The target is a bacterial acetyltransferase.

Target sequence: MRSANPGFFRWYLKTLRKLYKQAKIIHQIKRDNPTVNIEDDVLIISPKNLVLGKNVVIQKGTILHCGGKSWSNYGGKITIGDNCEIGPYCVIYGAGEVEMKSGSGIAMGVRLLSQEIDAPRVWREGRSLSTSKLPLRFAKVVLEEGVWVGANAIILPGVTIGKGGGVAPGAIVHKDVPAFKMALAPPARIIRSTPPEHEEERL

Starting nanobody, numbered sequentially along the chain: QVQLVESGGGLVQAGGSLRLSCAASGFTSSNDNMYWYRQAPGKEREWVAAILVKLGITEYADSVKGRFTISRDNAKNTVYLQMNSLKPEDTAVYYCYVQGFMMYWGQGTQVTVSA

Predicted starting complex, target first:
């Protein structure tokens, strides 16, 4: 009788079980939502907390984290309305709730974050805490109808982007954007790489 | 690189009409939202009209509803703003904006409505 030892074989079986669980989750979601397109390598955590509308597209490598044990004891919600588009490699953290209303979209690499460590409170109080005891902040993120969020933008907890509003690529948004307003990011500044002969570099 | 060039502005008497054009050069997508904004001297830039493509609708600021119409011609890569029943308070520099990979505004086109 061979003893069961931890090793490559146990790791391999554990890995297969993880892949099977995700495949089963994605298969069930696609069956229940026949108009939804979910591309490869999409990760959905706590799928019971996910609500999908019709004609939703979720592109490769995106993480829909609808709540986990350590932060929210599996509490959370992500709601994605009709005709929404989620670009590749996005991260949506839904422990504080995230709602994308109909016709809204996010480009590649966007972060929608409804949860954070309350770092200002930690620093004001002068405490050194382990990560398991840090104060947490949860606040709902809302993208209203027809909103577009540009590539690699970060939407912080509690932010609402109003109807028809937009967010420029690379912007970090910590305040509400009113309807039909745009949140901009500073464009890259072009500076001289080599000063002209006999001129001071202007920076 | 996408460039936006507004045209069609000018001086017009109250009650008159103008049609603004916004020609886009470079790459744009038929899925991009399209907007008109305006800015009067000493005031913030304000939204006027939008085409919200994923919703399949047009939207207007309350101050221009029923008088202004936004449209586009994909073959010409051009966005229009038809402005009817113009009022002196419509006097502003008008800007177009395309939501997508678009990062900048054009120089705008001046509209002046005389009493």
């Amino acid at each position: 009788m061979r003893s069961a030892n931890p090793g490559f074989f146990r790791w391999y079986l554990k890995t297969l079980r993880k892949l099977y669980k995700q495949a089963k989750i994605i298969h069930q979601i696609k069956r229940d939502n026949p108009t939804v397109n979910i591309e490869d390598d999409v990760l959905i955590i706590s799928p019971k907390n996910l609500v999908l509308g019709k004609n939703v597209v979720i592109q490769k490598g995106t993480i829909l984290h609808c709540g986990g044990k350590s932060w929210s004891n599996y509490g959370g919600k992500i709601t994605i309305g009709d005709n929404c588009e989620i670009g590749p490699y996005c991260v949506i953290y839904g422990a504080g709730e995230v709602e994308m209303k109909s016709g809204s979209g996010i480009a590649m690499g966007v972060r929608l974050l409804s949860q954070e460590i309350d770092a200002p409170r930690v620093w004001r109080e002068g405490r050194s805490l382990s990560t398991s005891k840090l104060p947490l902040r949860f606040a709902k993120v809302v993208l209203e109808e027809g909103v577009w969020v540009g590539a690699n933008a970060i939407i912080l907890p509690g932010v609402t982007i109003g109807k028809g509003g937009g967010v420029a690529p690379g912007a970090i948004v910590h305040k509400d954007v009113p309807a039909f307003k745009m949140a901009l990011a500073p464009p890259a500044r072009i500076i001289r790489s080599t000063p002209p002969e006999h001129e001071e570099e202007r920076l | 690189q996408v460039q936006l060039v507004e045209s069609g502005g000018g001086l017009v008497q109250a009650g008159g009409s103008l049609r603004l054009s916004c020609a886009a050069s470079g790459f744009t997508s038929s899925n991009d939202n399209m907007y008109w904004y305006r800015q009067a001297p000493g005031k913030e830039r304000e939204w006027v009209a939008a085409i919200l493509v994923k919703l399949g609708i047009t939207e207007y600021a309350d101050s221009v509803k029923g008088r202004f119409t936004i449209s586009r011609d994909n073959a010409k890569n051009t966005v229009y703003l038809q402005m009817n029943s113009l009022k002196p308070e419509d006097t502003a520099v008008y800007y177009c904006y395309v939501q997508g990979f678009m990062m900048y505004w054009g120089q705008g086109t001046q509209v002046t409505v005389s009493a």

All structures and binding outcomes here are computer predictions, not measurements.

## Candidate 1

Problem: The binder's N33 hydrogen-bonds to the backbone of target G146, and its Y97 rests against target M182. How does N33D+Y97F compare with the starting design?

Solution: It is strongly disfavored by the calculation, which finds no reliable binding arrangement. Aspartate cannot donate a hydrogen bond as asparagine does, which may matter, but the two replacements are not separated here.

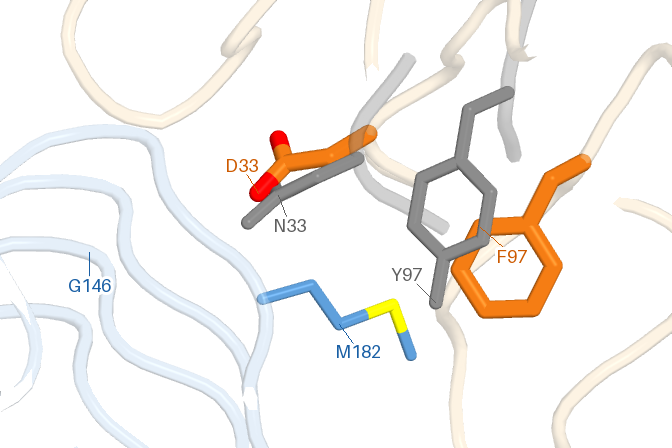
N33D+Y97F near target G146 and M182, with old side chains in gray, new ones in orange and target residues in blue. Here and below, any dashes link polar atoms that lie close in one sampled model; the text follows the consensus of the predictions, so the two can differ.

## Candidate 2

Problem: In CDR2, L52 lies against target G164 and F180. What does its isomer do in L52I?

Solution: Predicted affinity falls. I52 keeps F180 but loses G164, perhaps because branching closer to the backbone fits less well against the glycine.

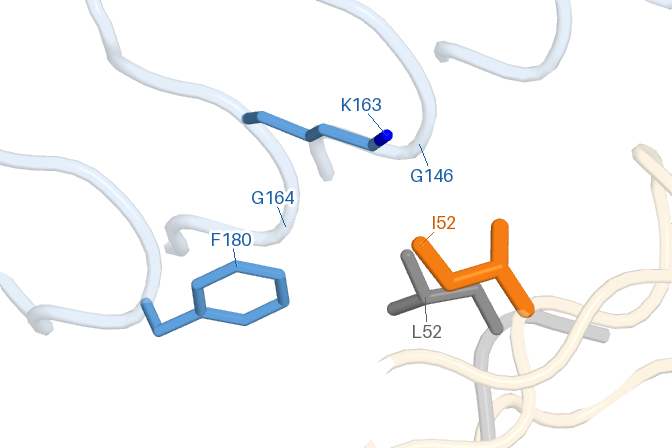
L52I with target G146, K163, G164 and F180.

## Candidate 3

Problem: K54 forms a salt bridge with target E85 and touches G103, while I57 grazes target K163. E59 forms a salt bridge with that lysine and also contacts target F180. What follows from K54F+I57L+E59N?

Solution: The predicted loss is large, and the binder cannot be placed with confidence. Neither salt bridge can survive these replacements, though either might be the more important.

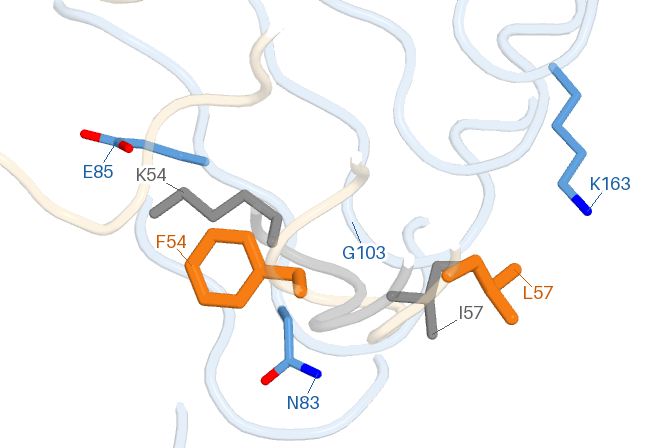
K54F and I57L with target N83, E85, G103 and K163.

## Candidate 4

Problem: E59 meets target K163 and F180, and Y97 meets target M182. How does E59W+Y97S fare?

Solution: This is a much poorer predicted binder, with no dependable pose. Losing the charge opposite K163, adding bulk there, or removing the ring beside M182 could each be responsible.

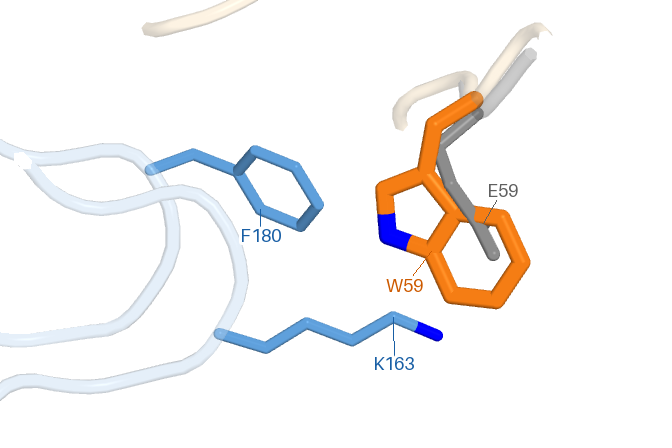
E59W, overlaid on the earlier design's pose, with target K163 and F180.

## Candidate 5

Problem: L55 sits against target S102, E145 and G146. What happens with L55T?

Solution: Predicted affinity drops sharply, and no convincing complex emerges. Threonine is probably too short to cover this patch. The starting design remains the current lead.

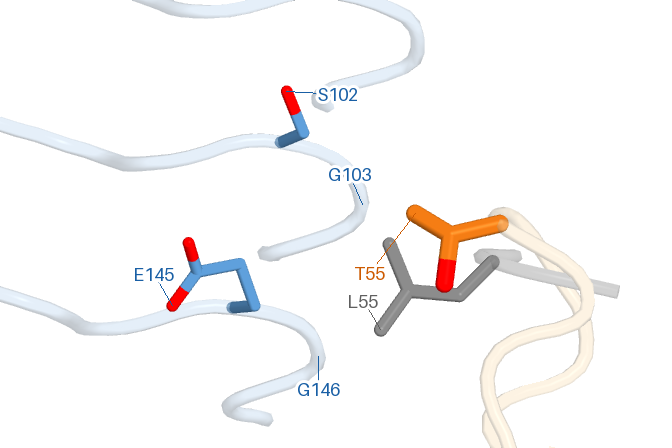
L55T with target S102, G103, E145 and G146.

## Candidate 6

Problem: K54 pairs with target E85 and touches G103, I57 brushes target K163, and Q99 in CDR3 lies on target W148. What is the effect of K54N+I57S+Q99M?

Solution: It brings a predicted gain and becomes the current lead. N54 keeps only G103, and S57 has no lasting contact. M99 retains W148 and extends to target G166 and V167, while L52 picks up target G146.

A flexible, nonpolar methionine plausibly suits this patch, although its contribution is not isolated. The salt bridge to E85 is dispensable in this combination, which casts more suspicion on the replacements of E59.

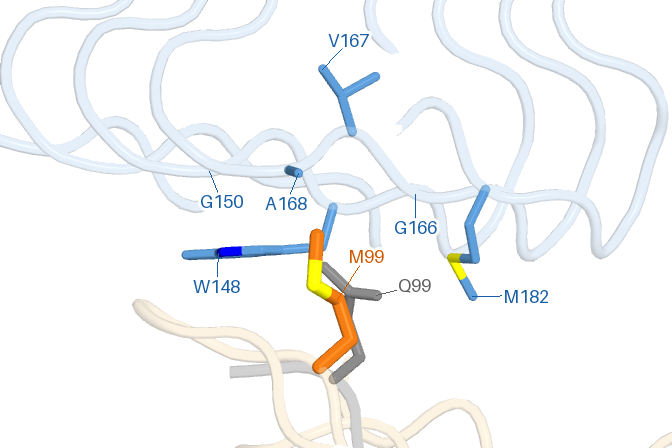
Q99M with target W148, G166, V167 and neighboring residues.

## Candidate 7

Problem: Y35 hydrogen-bonds to the backbone of target G164 and leans on M182. G100 makes a backbone hydrogen bond with target W148, and M103 touches target A168 and L184. Where does Y35T+G100R+M103Y stand?

Solution: It is a poorer predicted binder than the current lead, and the pose moves. R100 forms a salt bridge with target E85 and lies against W148. Y103 keeps A168 and hydrogen-bonds to the backbone of target A185. However, T35 is out of contact, and M99 slips from target G166 and V167 toward G165. The new polar bonds apparently do not make up for the lost fit.

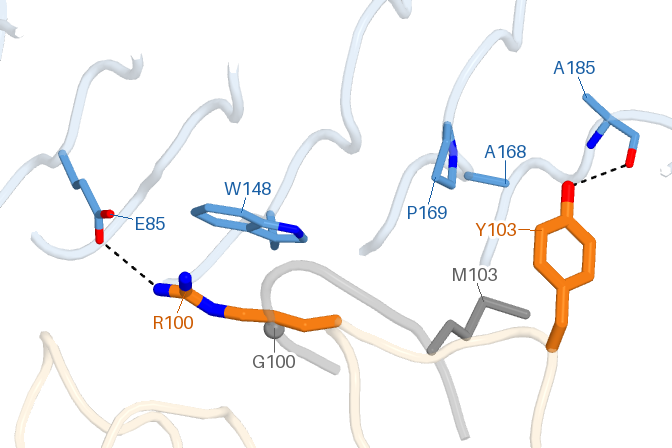
G100R and M103Y, with the old binder overlaid on the new pose, near target E85, W148, A168 and A185.

## Candidate 8

Problem: N33 and Y35 hydrogen-bond to the target backbone at G146 and G164, with Y35 also touching M182. L55 contacts target S102 and E145. What comes of N33D+Y35P+L55F?

Solution: The calculation strongly disfavors it and settles on no trustworthy pose. Both side-chain hydrogen bonds are put at risk, and proline may distort the binder's strand. Phenylalanine at 55 cannot be judged in such company.

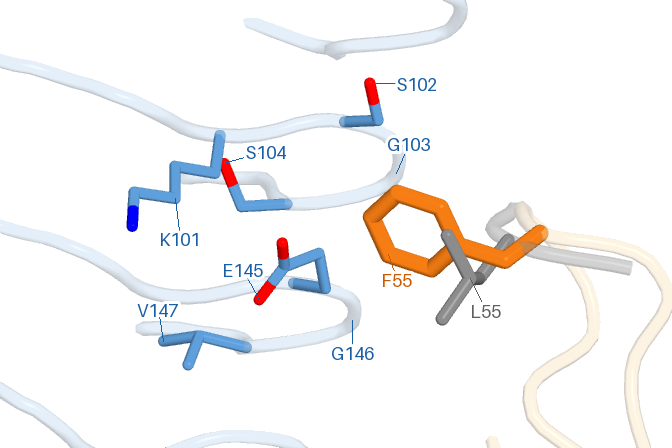
L55F, overlaid on the earlier design's pose, with target S102, E145, G146 and their neighbors.

## Candidate 9

Problem: Neither T28 in CDR1 nor M102 in CDR3 has a consistent contact with the target. Does T28I+M102S make a difference?

Solution: Predicted affinity rises, and this becomes the current lead. Neither new residue makes steady contact, while L52 loses target G146 and M99 loses target G166 and V167. The contacts do not explain the gain.

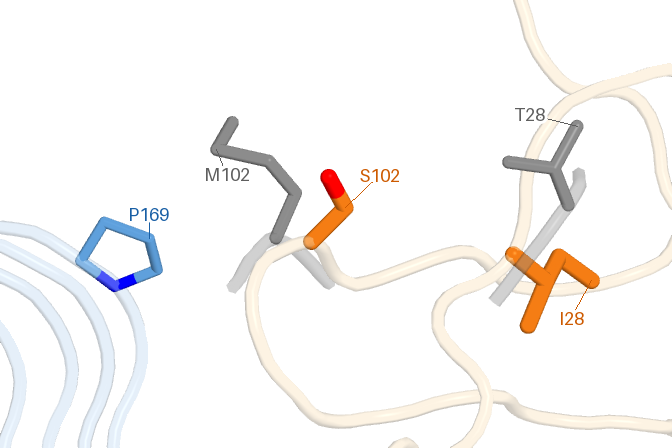
T28I+M102S, with target P169 drawn.

## Candidate 10

Problem: In CDR1, N31 hydrogen-bonds to target E85 and N33 to the backbone of target G146. Y35 bonds to the backbone of target G164 and touches M182. How does N31V+N33S+Y35F compare?

Solution: The result is a large predicted loss. V31 and S33 lose touch with the target, and F35, lacking a hydroxyl, rests on target F180. New contacts from Y37, M99 and M103 do not compensate. The CDR1 hydrogen bonds probably matter as a group, though their individual worth is unresolved.

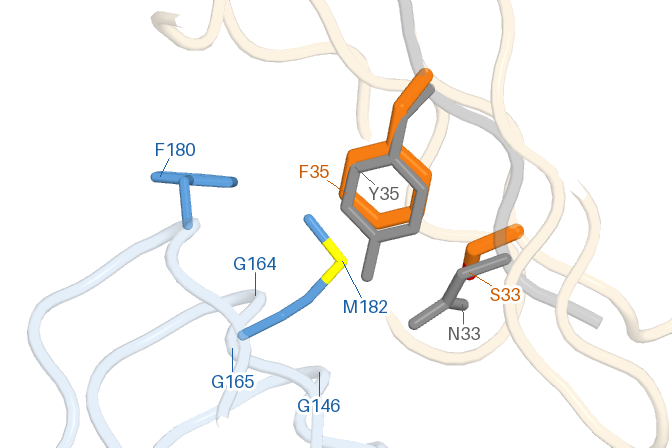
N33S and Y35F with target G146, G164, F180 and M182.

## Candidate 11

Problem: M34 lies between the binder's N33 and Y35 but has no regular target contact itself. What does M34S do?

Solution: It is favored by the calculation and is carried forward as the current lead. S34 also stays clear of the target, but Y37 gains target M182, and M103 trades target P169 for M182 and L184. Position 34 usually points into a nanobody's core, so a smaller residue may let the neighboring loops settle differently.

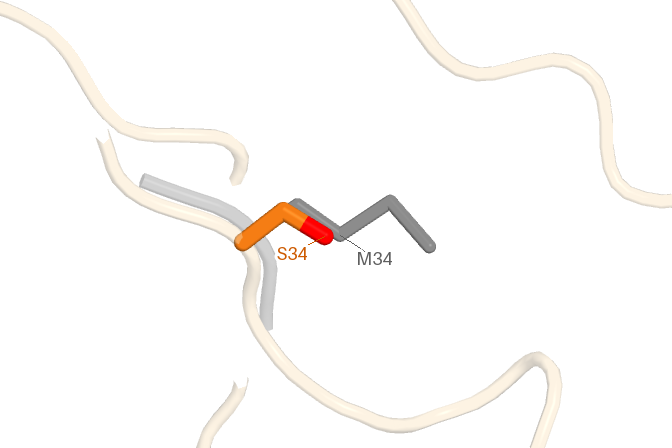
M34S, with no target residue near enough to be drawn.

## Candidate 12

Problem: G100 makes only glancing contact with target W148, V149 and G150. What is the outcome of G100S?

Solution: Predicted affinity falls. S100 holds no contact, F101 leaves target A107, and Y37 and M103 leave target M182, although L55 and M99 add contacts. Glycine may permit a loop shape or a close approach that side chains disturb, consistent with the loss for the candidate carrying R100.

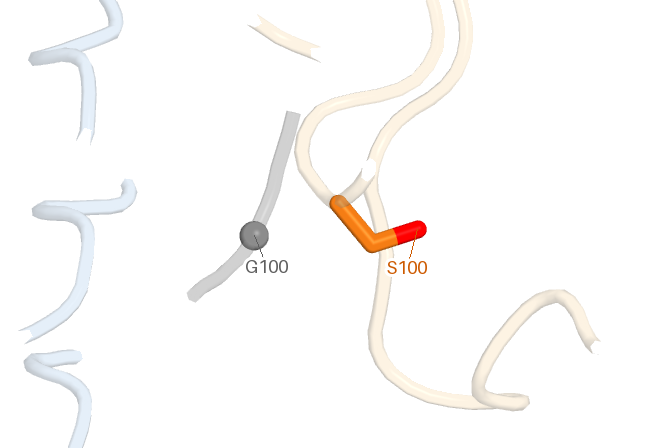
G100S, with the old binder overlaid on the new pose and no target residue close enough to show.

## Candidate 13

Problem: Y97 rests against target M182. What does Y97F do by itself?

Solution: Predicted affinity is essentially unchanged, and the current lead keeps Y97. F97 still meets M182, though Y37 no longer does, so the hydroxyl seems unimportant. This points to N33D as the likelier cause of the loss in candidate 1, bearing in mind that the surrounding sequence has since changed.

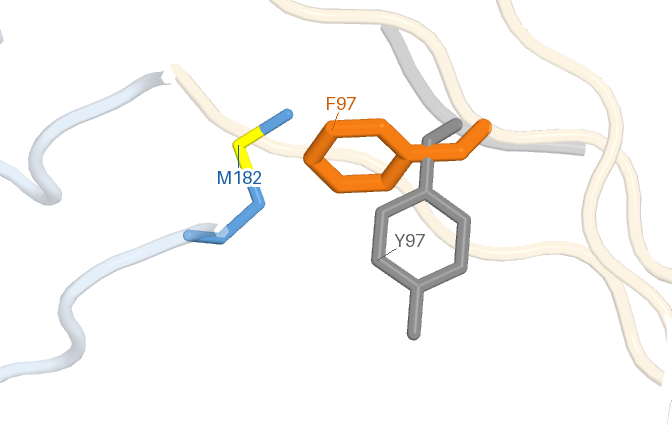
Y97F beside target M182.

## Candidate 14

Problem: D32 has no stable target contact, and L55 lies against target S102 and E145. How does D32S+L55Y fare?

Solution: This is a better predicted binder and becomes the current lead. Y55 keeps both contacts and also reaches target K163. S32 skims target W148, and N31 regains its hydrogen bond to target E85.

A long ring with a polar tip may suit this charged patch, in keeping with the poor showing of short threonine. Removing the negative charge at 32 could also help N31 approach E85, so neither replacement takes sole credit.

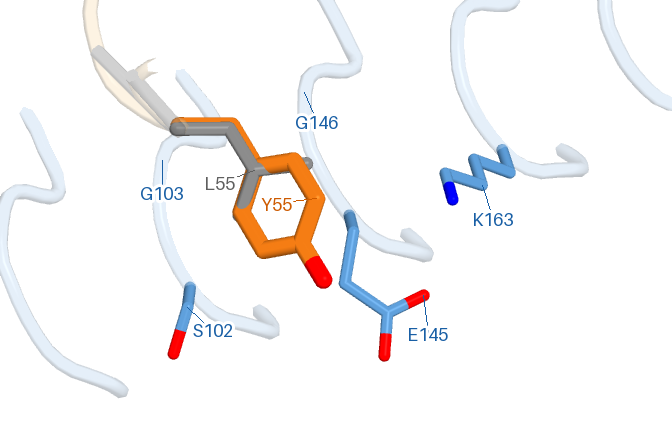
L55Y with target S102, E145, K163 and nearby residues.

## Candidate 15

Problem: S32 lightly touches target W148, M99 covers target W148, G166 and V167, and G100 skims target W148, V149 and G150. What results from S32L+M99Q+G100F?

Solution: Predicted affinity falls steeply. F100 spreads over target W148, V149, G150, V167, A168 and P169, but Q99 keeps only W148 and L32 makes no lasting contact. N31 loses its hydrogen bonds to target E85 and W148, and F101 loses target A107. The ring may gain its contacts by displacing its neighbors, though the other replacements could share the blame.

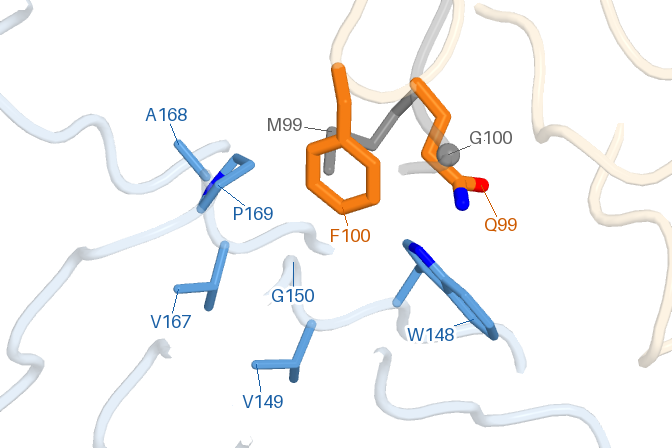
M99Q and G100F, with the old binder overlaid on the new pose, near target W148, V149, G150, V167, A168 and P169.

## Candidate 16

Problem: S32 grazes target W148, while E59 forms a salt bridge with target K163 and touches F180. What does S32Y+E59Y give?

Solution: It is heavily disfavored by the calculation, and its placement is uncertain. Tyrosine may be too large at 32, but every candidate that replaces E59 shows a large predicted loss. This suggests that the charge pair matters, although E59 is never replaced alone.

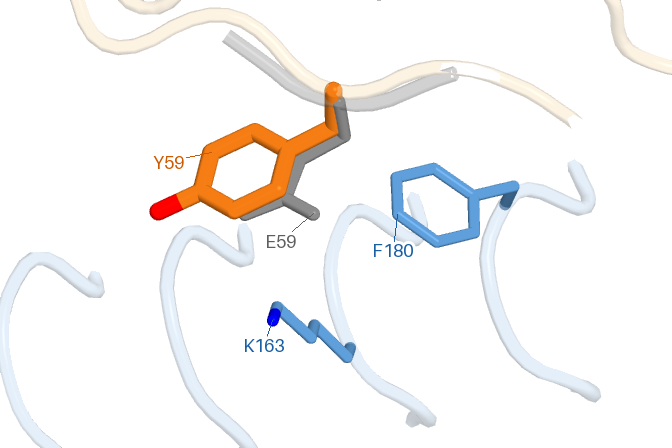
E59Y, overlaid on the earlier design's pose, with target K163 and F180.

## What the predictions favor

The best design is candidate 14, carrying T28I+D32S+M34S+K54N+L55Y+I57S+Q99M+M102S. It is a far better predicted binder than the start, with a confidently modelled interface.

Final sequence: QVQLVESGGGLVQAGGSLRLSCAASGFISSNSNSYWYRQAPGKEREWVAAILVNYGSTEYADSVKGRFTISRDNAKNTVYLQMNSLKPEDTAVYYCYVMGFSMYWGQGTQVTVSA

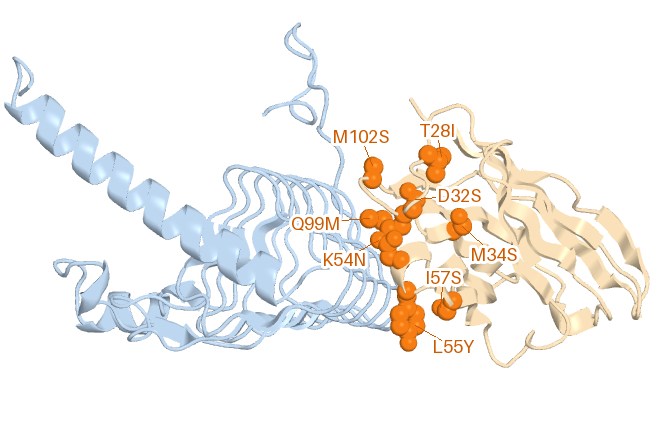
The final complex, with the target in pale blue, the binder in pale orange and side chains that differ from the start as orange spheres.

The predictions favor side chains that hydrogen-bond to the target's loops: N33 to the backbone of G146, Y35 to that of G164, and framework Y37 to that of F180. The binder's N31 bonds to target E85 and W148, and an acidic residue at 59 complements target K163.

Nonpolar and aromatic side chains supply much of the rest. The binder's W47, A50 and L52 surround target F180, with leucine preferred to isoleucine at 52. Target M182 accepts either tyrosine or phenylalanine at 97. In CDR3, M99 and F101 meet target W148, and M103 covers target V167, A168, M182 and L184. Position 55 appears to need reach across target S102 and E145, and tyrosine there extends to K163.

Small residues do well at binder positions 32, 34 and 102, and glycine is preferred at 100. The calculations argue against shortening 55 to threonine or adding a side chain at 100 and, on evidence from combined replacements, against disturbing N33, Y35 or E59. Extra contacts at one position seem to offer little when they cost the neighbors their fit.